A phenylalanine on a surface loop is the most distinctive residue of this site on Rrf1, a protein from Nitratidesulfovibrio vulgaris. Its ring lies at one end of a largely hydrophobic patch with charged residues at the rim.

Target sequence: MPARILVVQEDPDIAAYLVSLFRQAGYKADAATEGPDAVEMVQASRPDVVFLDLALPQRWGPRFYSWMVTQPGCGNVPVVLVTDFAGLELMVPNAVGTVDKPFDPVLLLALVDRALATYAKGTPDTPDTTGAPAPDNR

Starting design, an 89-residue helical minibinder: MSYEELHLEALEKAVDFKKEVKRYKKYNKELFKKFKKKYYNLLKKYRERIEKEGQGVIEFIKELDKLYEEYQKELKKVLKKAKKKGILN

Predicted starting complex, target first:
Amino acid sequence: MPARILVVQEDPDIAAYLVSLFRQAGYKADAATEGPDAVEMVQASRPDVVFLDLALPQRWGPRFYSWMVTQPGCGNVPVVLVTDFAGLELMVPNAVGTVDKPFDPVLLLALVDRALATYAKGTPDTPDTTGAPAPDNR
Amino acid sequence: MSYEELHLEALEKAVDFKKEVKRYKKYNKELFKKFKKKYYNLLKKYRERIEKEGQGVIEFIKELDKLYEEYQKELKKVLKKAKKKGILN
């Protein structure tokens, strides 16, 4: 089964570009442009890799990340930070790299491959049957 | 406050600081460069402590708050000069 990539990115042009690139490469890819939508997508289907902009409105970047890693099977999901400002990856244990515009599709796909290899086919590592509740504030 | 709650607070504050510094970049590129560098050095200093034990998280939050105060003082000067001249940097 193809790996699933979730893109969490407020800019719809960036989200559409990344999803299209990953789908053309044979991955299952979807995007959320808002935090609540990203929560719904994780609840519906666990991602194997997340491309995350931490700078989402209303602190949804940190809130989404902190919530996601508590969900069953998501504790070690690799995260790629979409950012133009270095440093935040040092605070994100699951971060495997950062990317910014202009996007190089070869490097993006290599980063996805490296992320998936690190997590050995996205096998869930946490048998926790109860995740933390979704954040309350939009 | 649990380690998880402290880490979330620290990450939220770090993201807020980044957004604030980036938002005002066009008013003064030298202020932006100065605080981008200070920010990165602060994160690098506390990386292993934050990952290992959690005591580094409290110290990191305190140091980030101090850096934010320093930035706000300098930003106020930049914005006063820009408003007085009616221009953007």

That phenylalanine, the target's Phe85, met the binder's first and second helices. The first helix also crossed the target's Leu54, Pro62 and Met91 and formed salt bridges with its Arg59 and Asp84. Every structure and outcome described here was predicted by computer, and none was measured. Each variant was made from, and compared with, the best design up to that point, called the working design.

## Variant 1: positions 18 and 40

With Lys18Leu and Tyr40Val, the design was predicted to bind worse, and neither mutation was kept. On the first helix, leucine still touched the target's Phe85 and Leu88 but could not replace lysine's salt bridge to Asp84. On the second, valine only grazed the target's Ala86, where tyrosine had covered Ala86, Gly87 and Leu90. The binder's Lys36 and Tyr39 also lost contact with Phe85, so a poorer fit around that ring may have contributed.

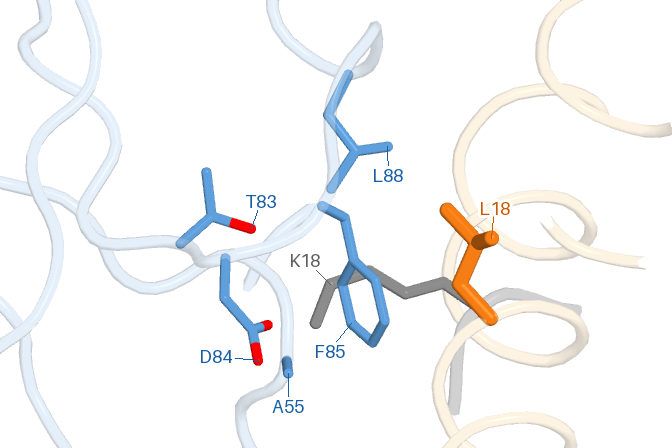
Lys18Leu, with the old side chain in gray, the new one in orange, and target residues including Asp84, Phe85 and Leu88 in blue. In every panel, a dashed line is a polar contact in that particular model; the text follows the consensus of the predictions, so the two can differ.

## Variant 2: positions 18, 36 and 39

Lys18Ala, Lys36Glu and Tyr39Phe together slightly outperformed the start in silico and became the working design. Alanine gave up the salt bridge to the target's Asp84 while staying against Phe85 and Leu88, so that bridge was evidently dispensable. On the second helix, Glu36 gained a hydrogen bond to the backbone of the target's Ala86, and Phe39 reached beyond Phe85 to Gly87 and Leu88. The binder's Phe17 and Val21 also closed in on Phe85. A snugger nonpolar enclosure of the loop may explain the gain, though no single mutation can take the credit.

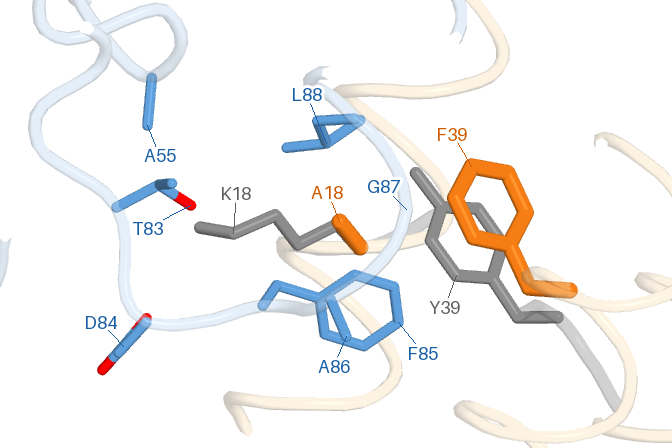
Tyr39Phe and Lys18Ala beside the target's Asp84, Phe85, Gly87 and Leu88.

## Variant 3: position 7

His7Leu had a slightly positive predicted effect and was carried forward. Histidine, early in the first helix, had hydrogen-bonded to the backbone of the target's Met91, whereas leucine made no lasting contact with the target. The contacts do not explain this improvement.

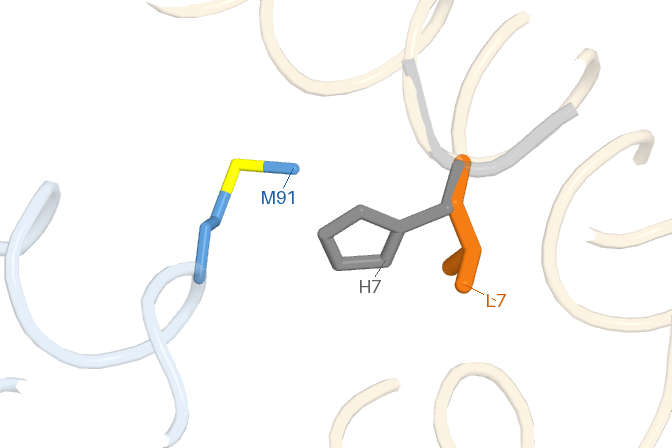
His7Leu near the target's Met91.

## Variant 4: positions 32 and 62

Phe32Thr with Lys62Glu left predicted binding about the same, and the working design stood. Threonine, on the second helix, lost the contact with the target's Phe85, and the binder's Glu36 let go of the target's Ala86. Neither interaction appeared essential. Position 62, on the third helix, did not engage the target with either charge.

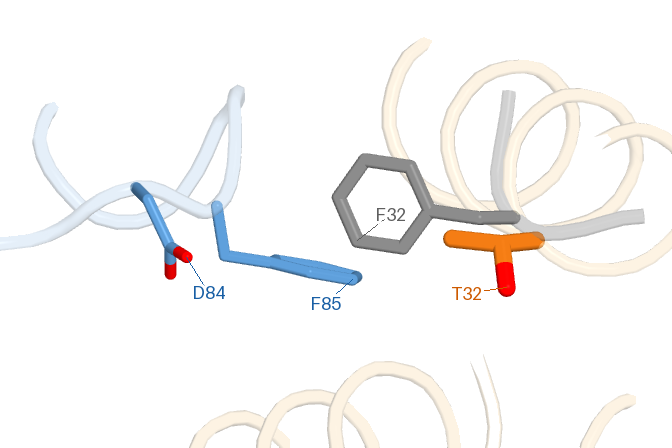
Phe32Thr beside the target's Asp84 and Phe85.

## Variant 5: positions 17, 32 and 47

The combination of Phe17Leu, Phe32Met and Arg47Phe underperformed in silico and was set aside. The binder's positions 17 and 32 both lost hold of the target's Phe85, while Phe47, on the second helix, lay against Leu90 as arginine had. Since losing the ring at 32 had just been tolerated, the cost may have come from position 17, from removing both rings at once, or from replacing the arginine.

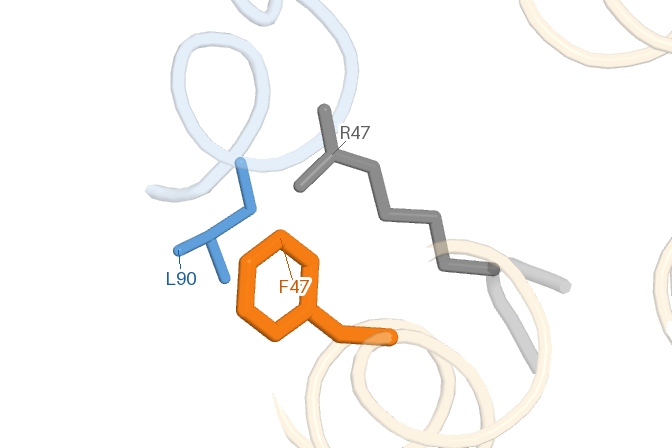
Arg47Phe next to the target's Leu90.

## Variant 6: positions 7 and 43

The variant carrying Leu7Tyr and Leu43Ala was predicted to bind more tightly and became the working design. Tyrosine rested against the target's Tyr65 and restored the hydrogen bond to the Met91 backbone, a double role suited to an aromatic ring with a polar tip. On the second helix, alanine kept leucine's contact with the target's Leu90 but gave up Gly87 and Met91. The binder's Glu51 now reached the target's Pro93, while its Leu11 left Met91. The added ring, the reduced bulk at 43, or both may have helped the helices settle.

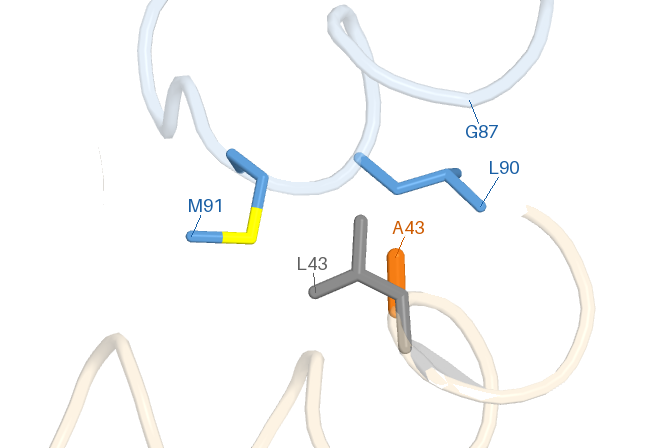
Leu43Ala facing the target's Gly87, Leu90 and Met91.

## Variant 7: positions 44 and 47

The predicted effect of Lys44Leu and Arg47Ala was neutral, so they were not kept. Leucine took up contact with the target's Leu90, which lysine had only brushed, while alanine largely withdrew from it. These binder positions lie about one helical turn apart, and one may have compensated for the other.

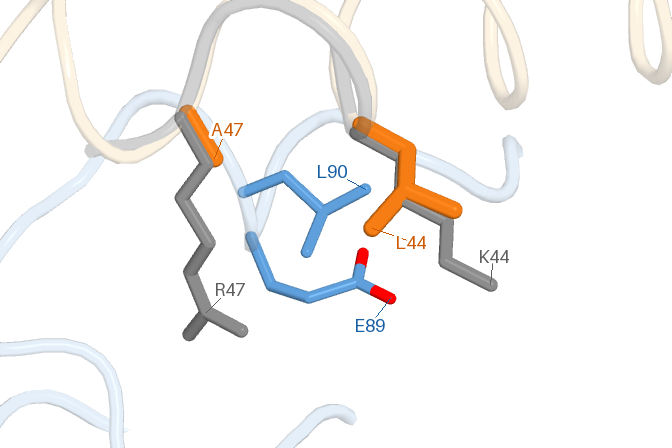
Arg47Ala and Lys44Leu near the target's Glu89 and Leu90.

## Variant 8: position 40

Tyr40Gln performed about as well as the working design in silico and was not adopted. Glutamine kept the contact with the target's Gly87 but lost Ala86 and Leu90. The binder's Lys44 picked up Leu90, and its Tyr7 reached the target's Ser66, perhaps offsetting the missing ring.

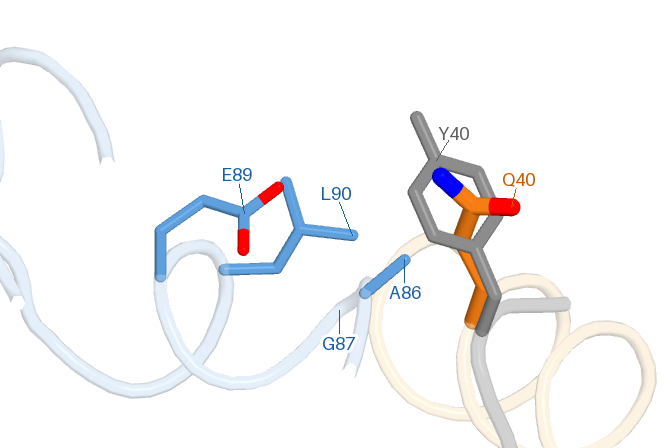
Tyr40Gln beside the target's Ala86, Gly87 and Leu90.

## Variant 9: positions 40 and 51

Tyr40Val and Glu51Val made no appreciable difference to predicted binding, and the working design remained. The binder's Val40 touched only the target's Ala86, while Val51 met Pro93 as glutamate had, suggesting that this contact needed no charge. The tolerance of valine at 40 points toward Lys18Leu as the trouble in variant 1, although the surrounding sequence had since changed.

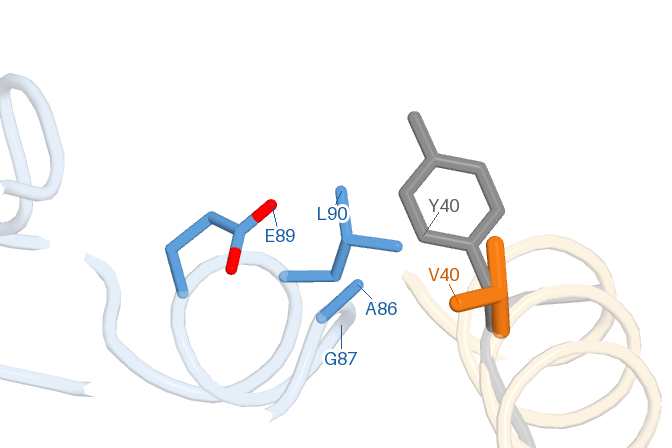
Tyr40Val with the target's Ala86, Gly87 and Leu90.

## Variant 10: position 14

With Ala14Trp alone, the design was predicted to bind more weakly, and the mutation was dropped. Alanine, midway along the first helix, had sat against the target's Met91. Tryptophan kept that contact, touched Leu88 and hydrogen-bonded to its backbone. However, the binder's Leu11, Phe17 and Ala18 lost the target's Leu54, Phe85 and Leu88, respectively. The large indole probably wedged the helix away, so that a local gain came at its neighbors' expense.

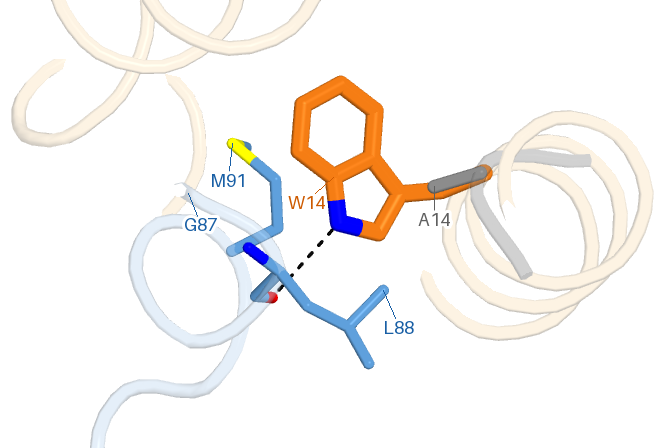
Ala14Trp among the target's Gly87, Leu88 and Met91.

## Variant 11: position 32

Phe32Val was neutral in silico and was not retained. The shorter side chain no longer reached the target's Phe85, and a salt bridge appeared between the binder's Lys25 and the target's Asp84. As with threonine, the other residues around Phe85 seemed sufficient.

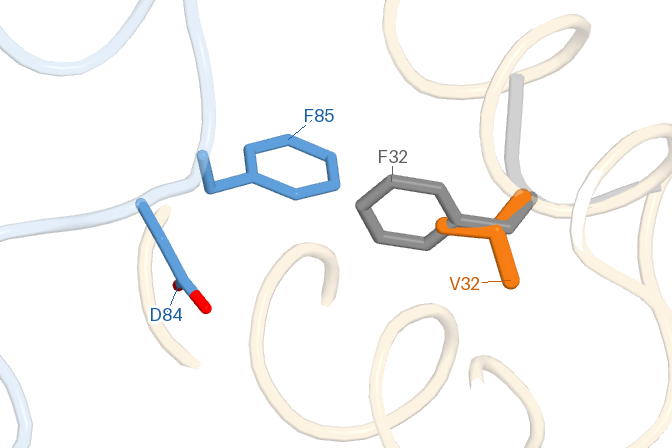
Phe32Val near the target's Asp84 and Phe85.

## Variant 12: position 26

Lys26Pro left predicted binding essentially unchanged and was not carried forward. Neither residue made steady contact with the target. Proline usually disrupts helices because it lacks a backbone amide hydrogen, but this late in the first helix any distortion may have spared the interface.

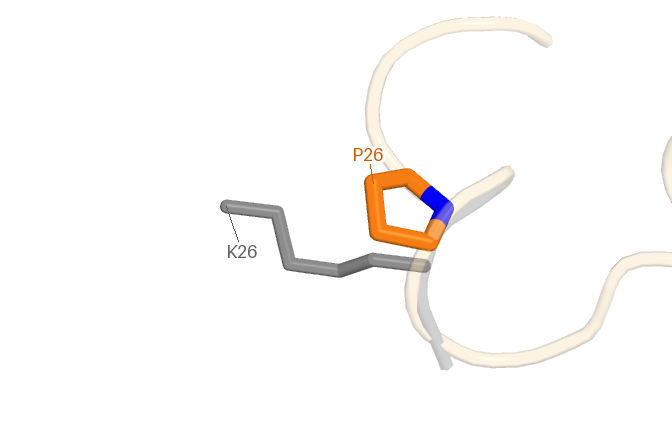
Lys26Pro, with no target residue close enough to be drawn.

## Variant 13: positions 11, 32 and 51

Leu11Phe, Phe32Tyr and Glu51Ala together roughly matched the working design in silico and did not replace it. The binder's Phe11 kept the target's Leu54 and Pro62 and added Tyr65, Met91 and Val92. Its Tyr32 stayed on Phe85 and hydrogen-bonded to the Asp84 backbone. Against this, Ala51 nearly lost the target's Pro93, the binder's Glu12 lost its salt bridge to Arg59, and its Val15 and Lys19 slipped off Leu54 and Ala55. Gains and losses may have cancelled.

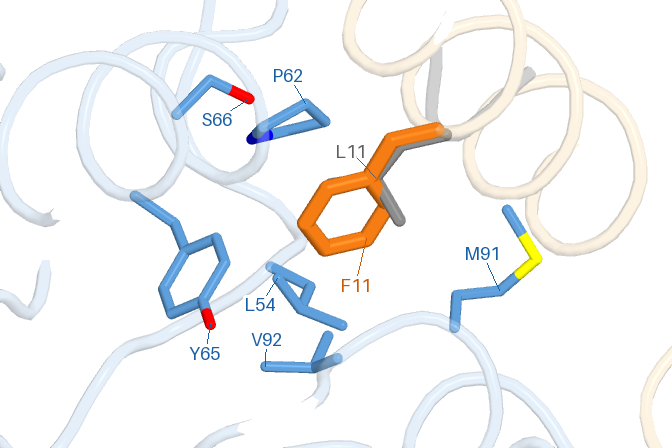
Leu11Phe amid the target's Leu54, Pro62, Tyr65, Met91 and Val92.

## Variant 14: position 12

Glu12Trp was predicted to bind neither better nor worse, so glutamate stayed. Tryptophan, on the first helix, lay against the target's Arg59 and Pro62 but could not form the salt bridge. Aromatic rings can pair favorably with arginine and proline, which may have compensated, and the binder's Asp16 still supplied a negative charge for Arg59.

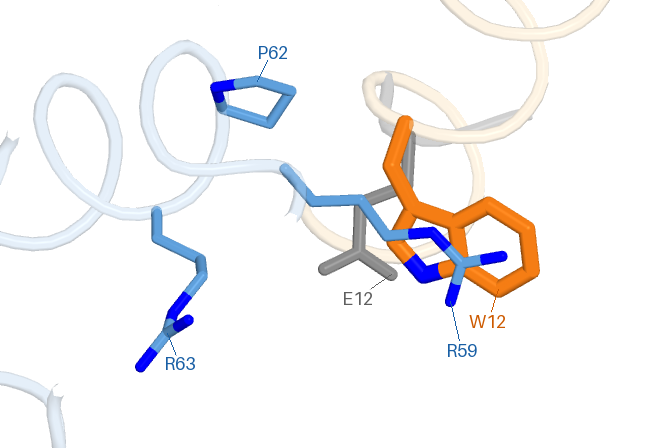
Glu12Trp beside the target's Arg59, Pro62 and Arg63.

## Variant 15: positions 8, 14 and 22

Leu8Tyr, Ala14Trp and Lys22Phe, all on the first helix, had a strongly negative predicted effect and were discarded. Tyrosine touched the target's Pro62 and Arg63 just as leucine had. Tryptophan brought the same losses at neighboring positions as in variant 10, and Phe22 gave up both the salt bridge to the target's Asp84 and the contact with Phe85. Placing a nonpolar ring beside that carboxylate plausibly deepened the harm from tryptophan, though a contribution from position 8 cannot be excluded.

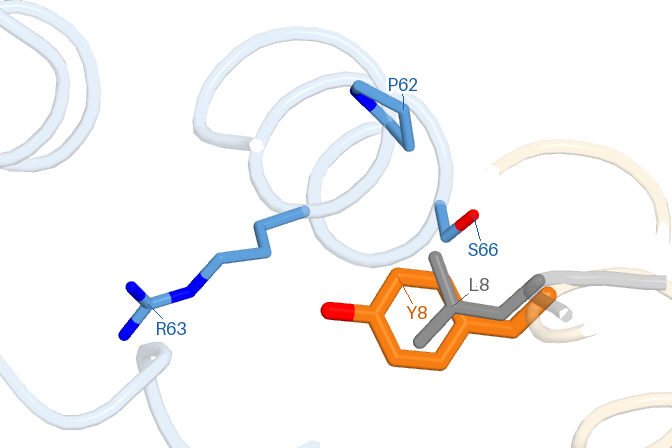
Leu8Tyr next to the target's Pro62, Arg63 and Ser66.

## Variant 16: positions 40 and 43

Tyr40Ile with Ala43Ile was predicted to bind worse, and the working design stood. The binder's Ile40 touched only the target's Ala86, while Ile43 added Met91 to its contact with Leu90. Farther off, the binder's Tyr7, Leu11 and Glu51 lost the target's Tyr65, Leu54 and Pro93, although its Tyr3 met Thr129 and Thr130 near the target's C-terminus. Because position 40 had accepted glutamine and valine in this same background, branched bulk at 43 is the likelier cause.

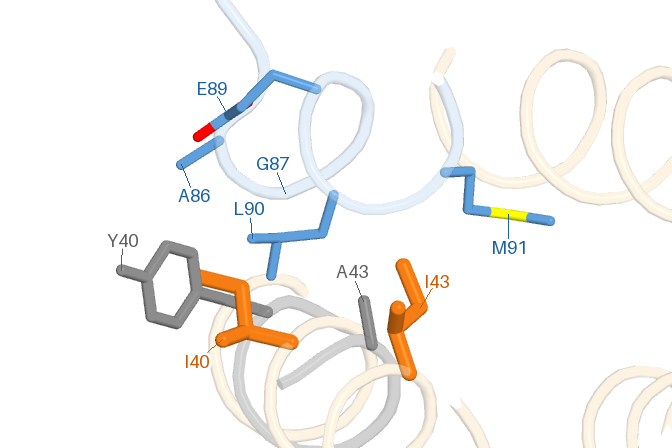
Tyr40Ile and Ala43Ile along the target's Ala86, Gly87, Leu90 and Met91.

## Variant 17: positions 7, 32 and 51

Tyr7Phe, Phe32Val and Glu51Ser produced no clear change in predicted binding and were not kept. The binder's Phe7 lost the backbone hydrogen bond but lay against the target's Tyr65, Met91 and Pro93, suggesting that ring contacts could serve in its place. Val32 again left the target's Phe85, and Ser51 only skimmed Pro93.

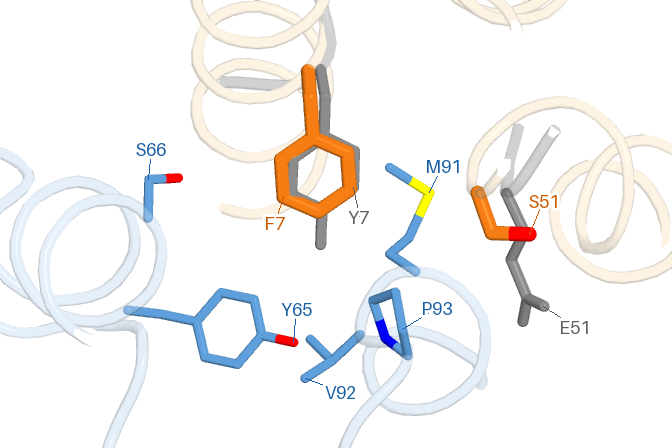
Tyr7Phe and Glu51Ser near the target's Tyr65, Met91 and Pro93.

## Variant 18: position 24

Tyr24His came out level with the working design in silico and was not adopted. Neither side chain at this first-helix position engaged the target. The salt bridge between the binder's Glu12 and the target's Arg59 disappeared, once more without evident cost.

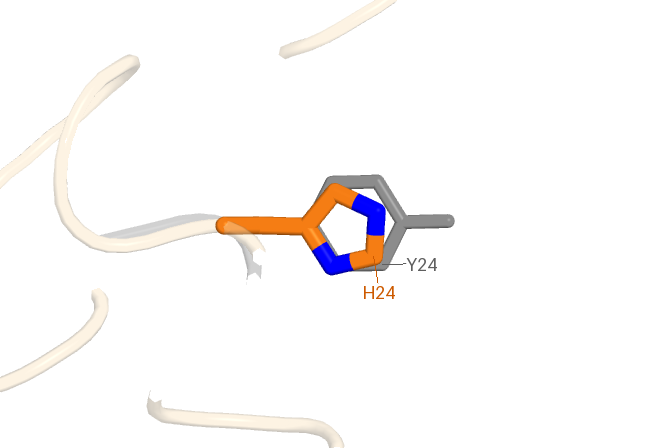
Tyr24His, with no target residue near enough to appear.

## The resulting design

The best design overall was variant 6, which differed from the start by His7Tyr, Lys18Ala, Lys36Glu, Tyr39Phe and Leu43Ala. It was predicted to bind far better than the start, and its interface was modelled with confidence.

Final sequence: MSYEELYLEALEKAVDFAKEVKRYKKYNKELFKKFEKKFYNLAKKYRERIEKEGQGVIEFIKELDKLYEEYQKELKKVLKKAKKKGILN

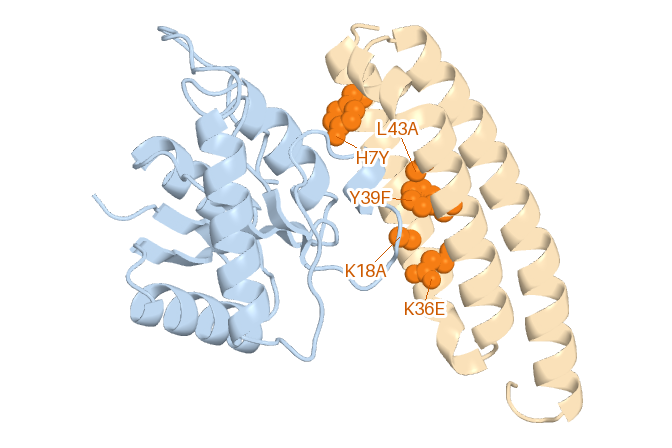
The whole final complex, with the target in pale blue, the binder in pale orange, and side chains that differ from the start as orange spheres.

## What this target wants from a binder

The predictions favor a largely nonpolar cradle for the target's Phe85, formed by the binder's Phe17, Ala18, Val21 and Phe39. They also favor hydrophobic residues at binder positions 8, 11 and 15 across the target's Leu54 and Pro62, and an aromatic ring at 7 against Tyr65. The target's Met91 was covered by the binder's Ala14, Ile50 and Phe60. At the rim, the binder's Asp16 and Lys22 complemented the target's Arg59 and Asp84. Many of these positions were changed only in combination or not at all, so their individual weights remain uncertain.

Binder positions 12, 24, 26, 32, 40 and 51 appeared more forgiving. The predictions argue most clearly against bulk at 14 and, less directly, against isoleucine at 43 and leucine at 18, with alanine favored at all three. They also caution against removing the rings at 17 and 32 together or trading Lys22 for a nonpolar residue. Where the binder's helices run close to this target, the predictions favor side chains small enough to let their neighbors stay in contact.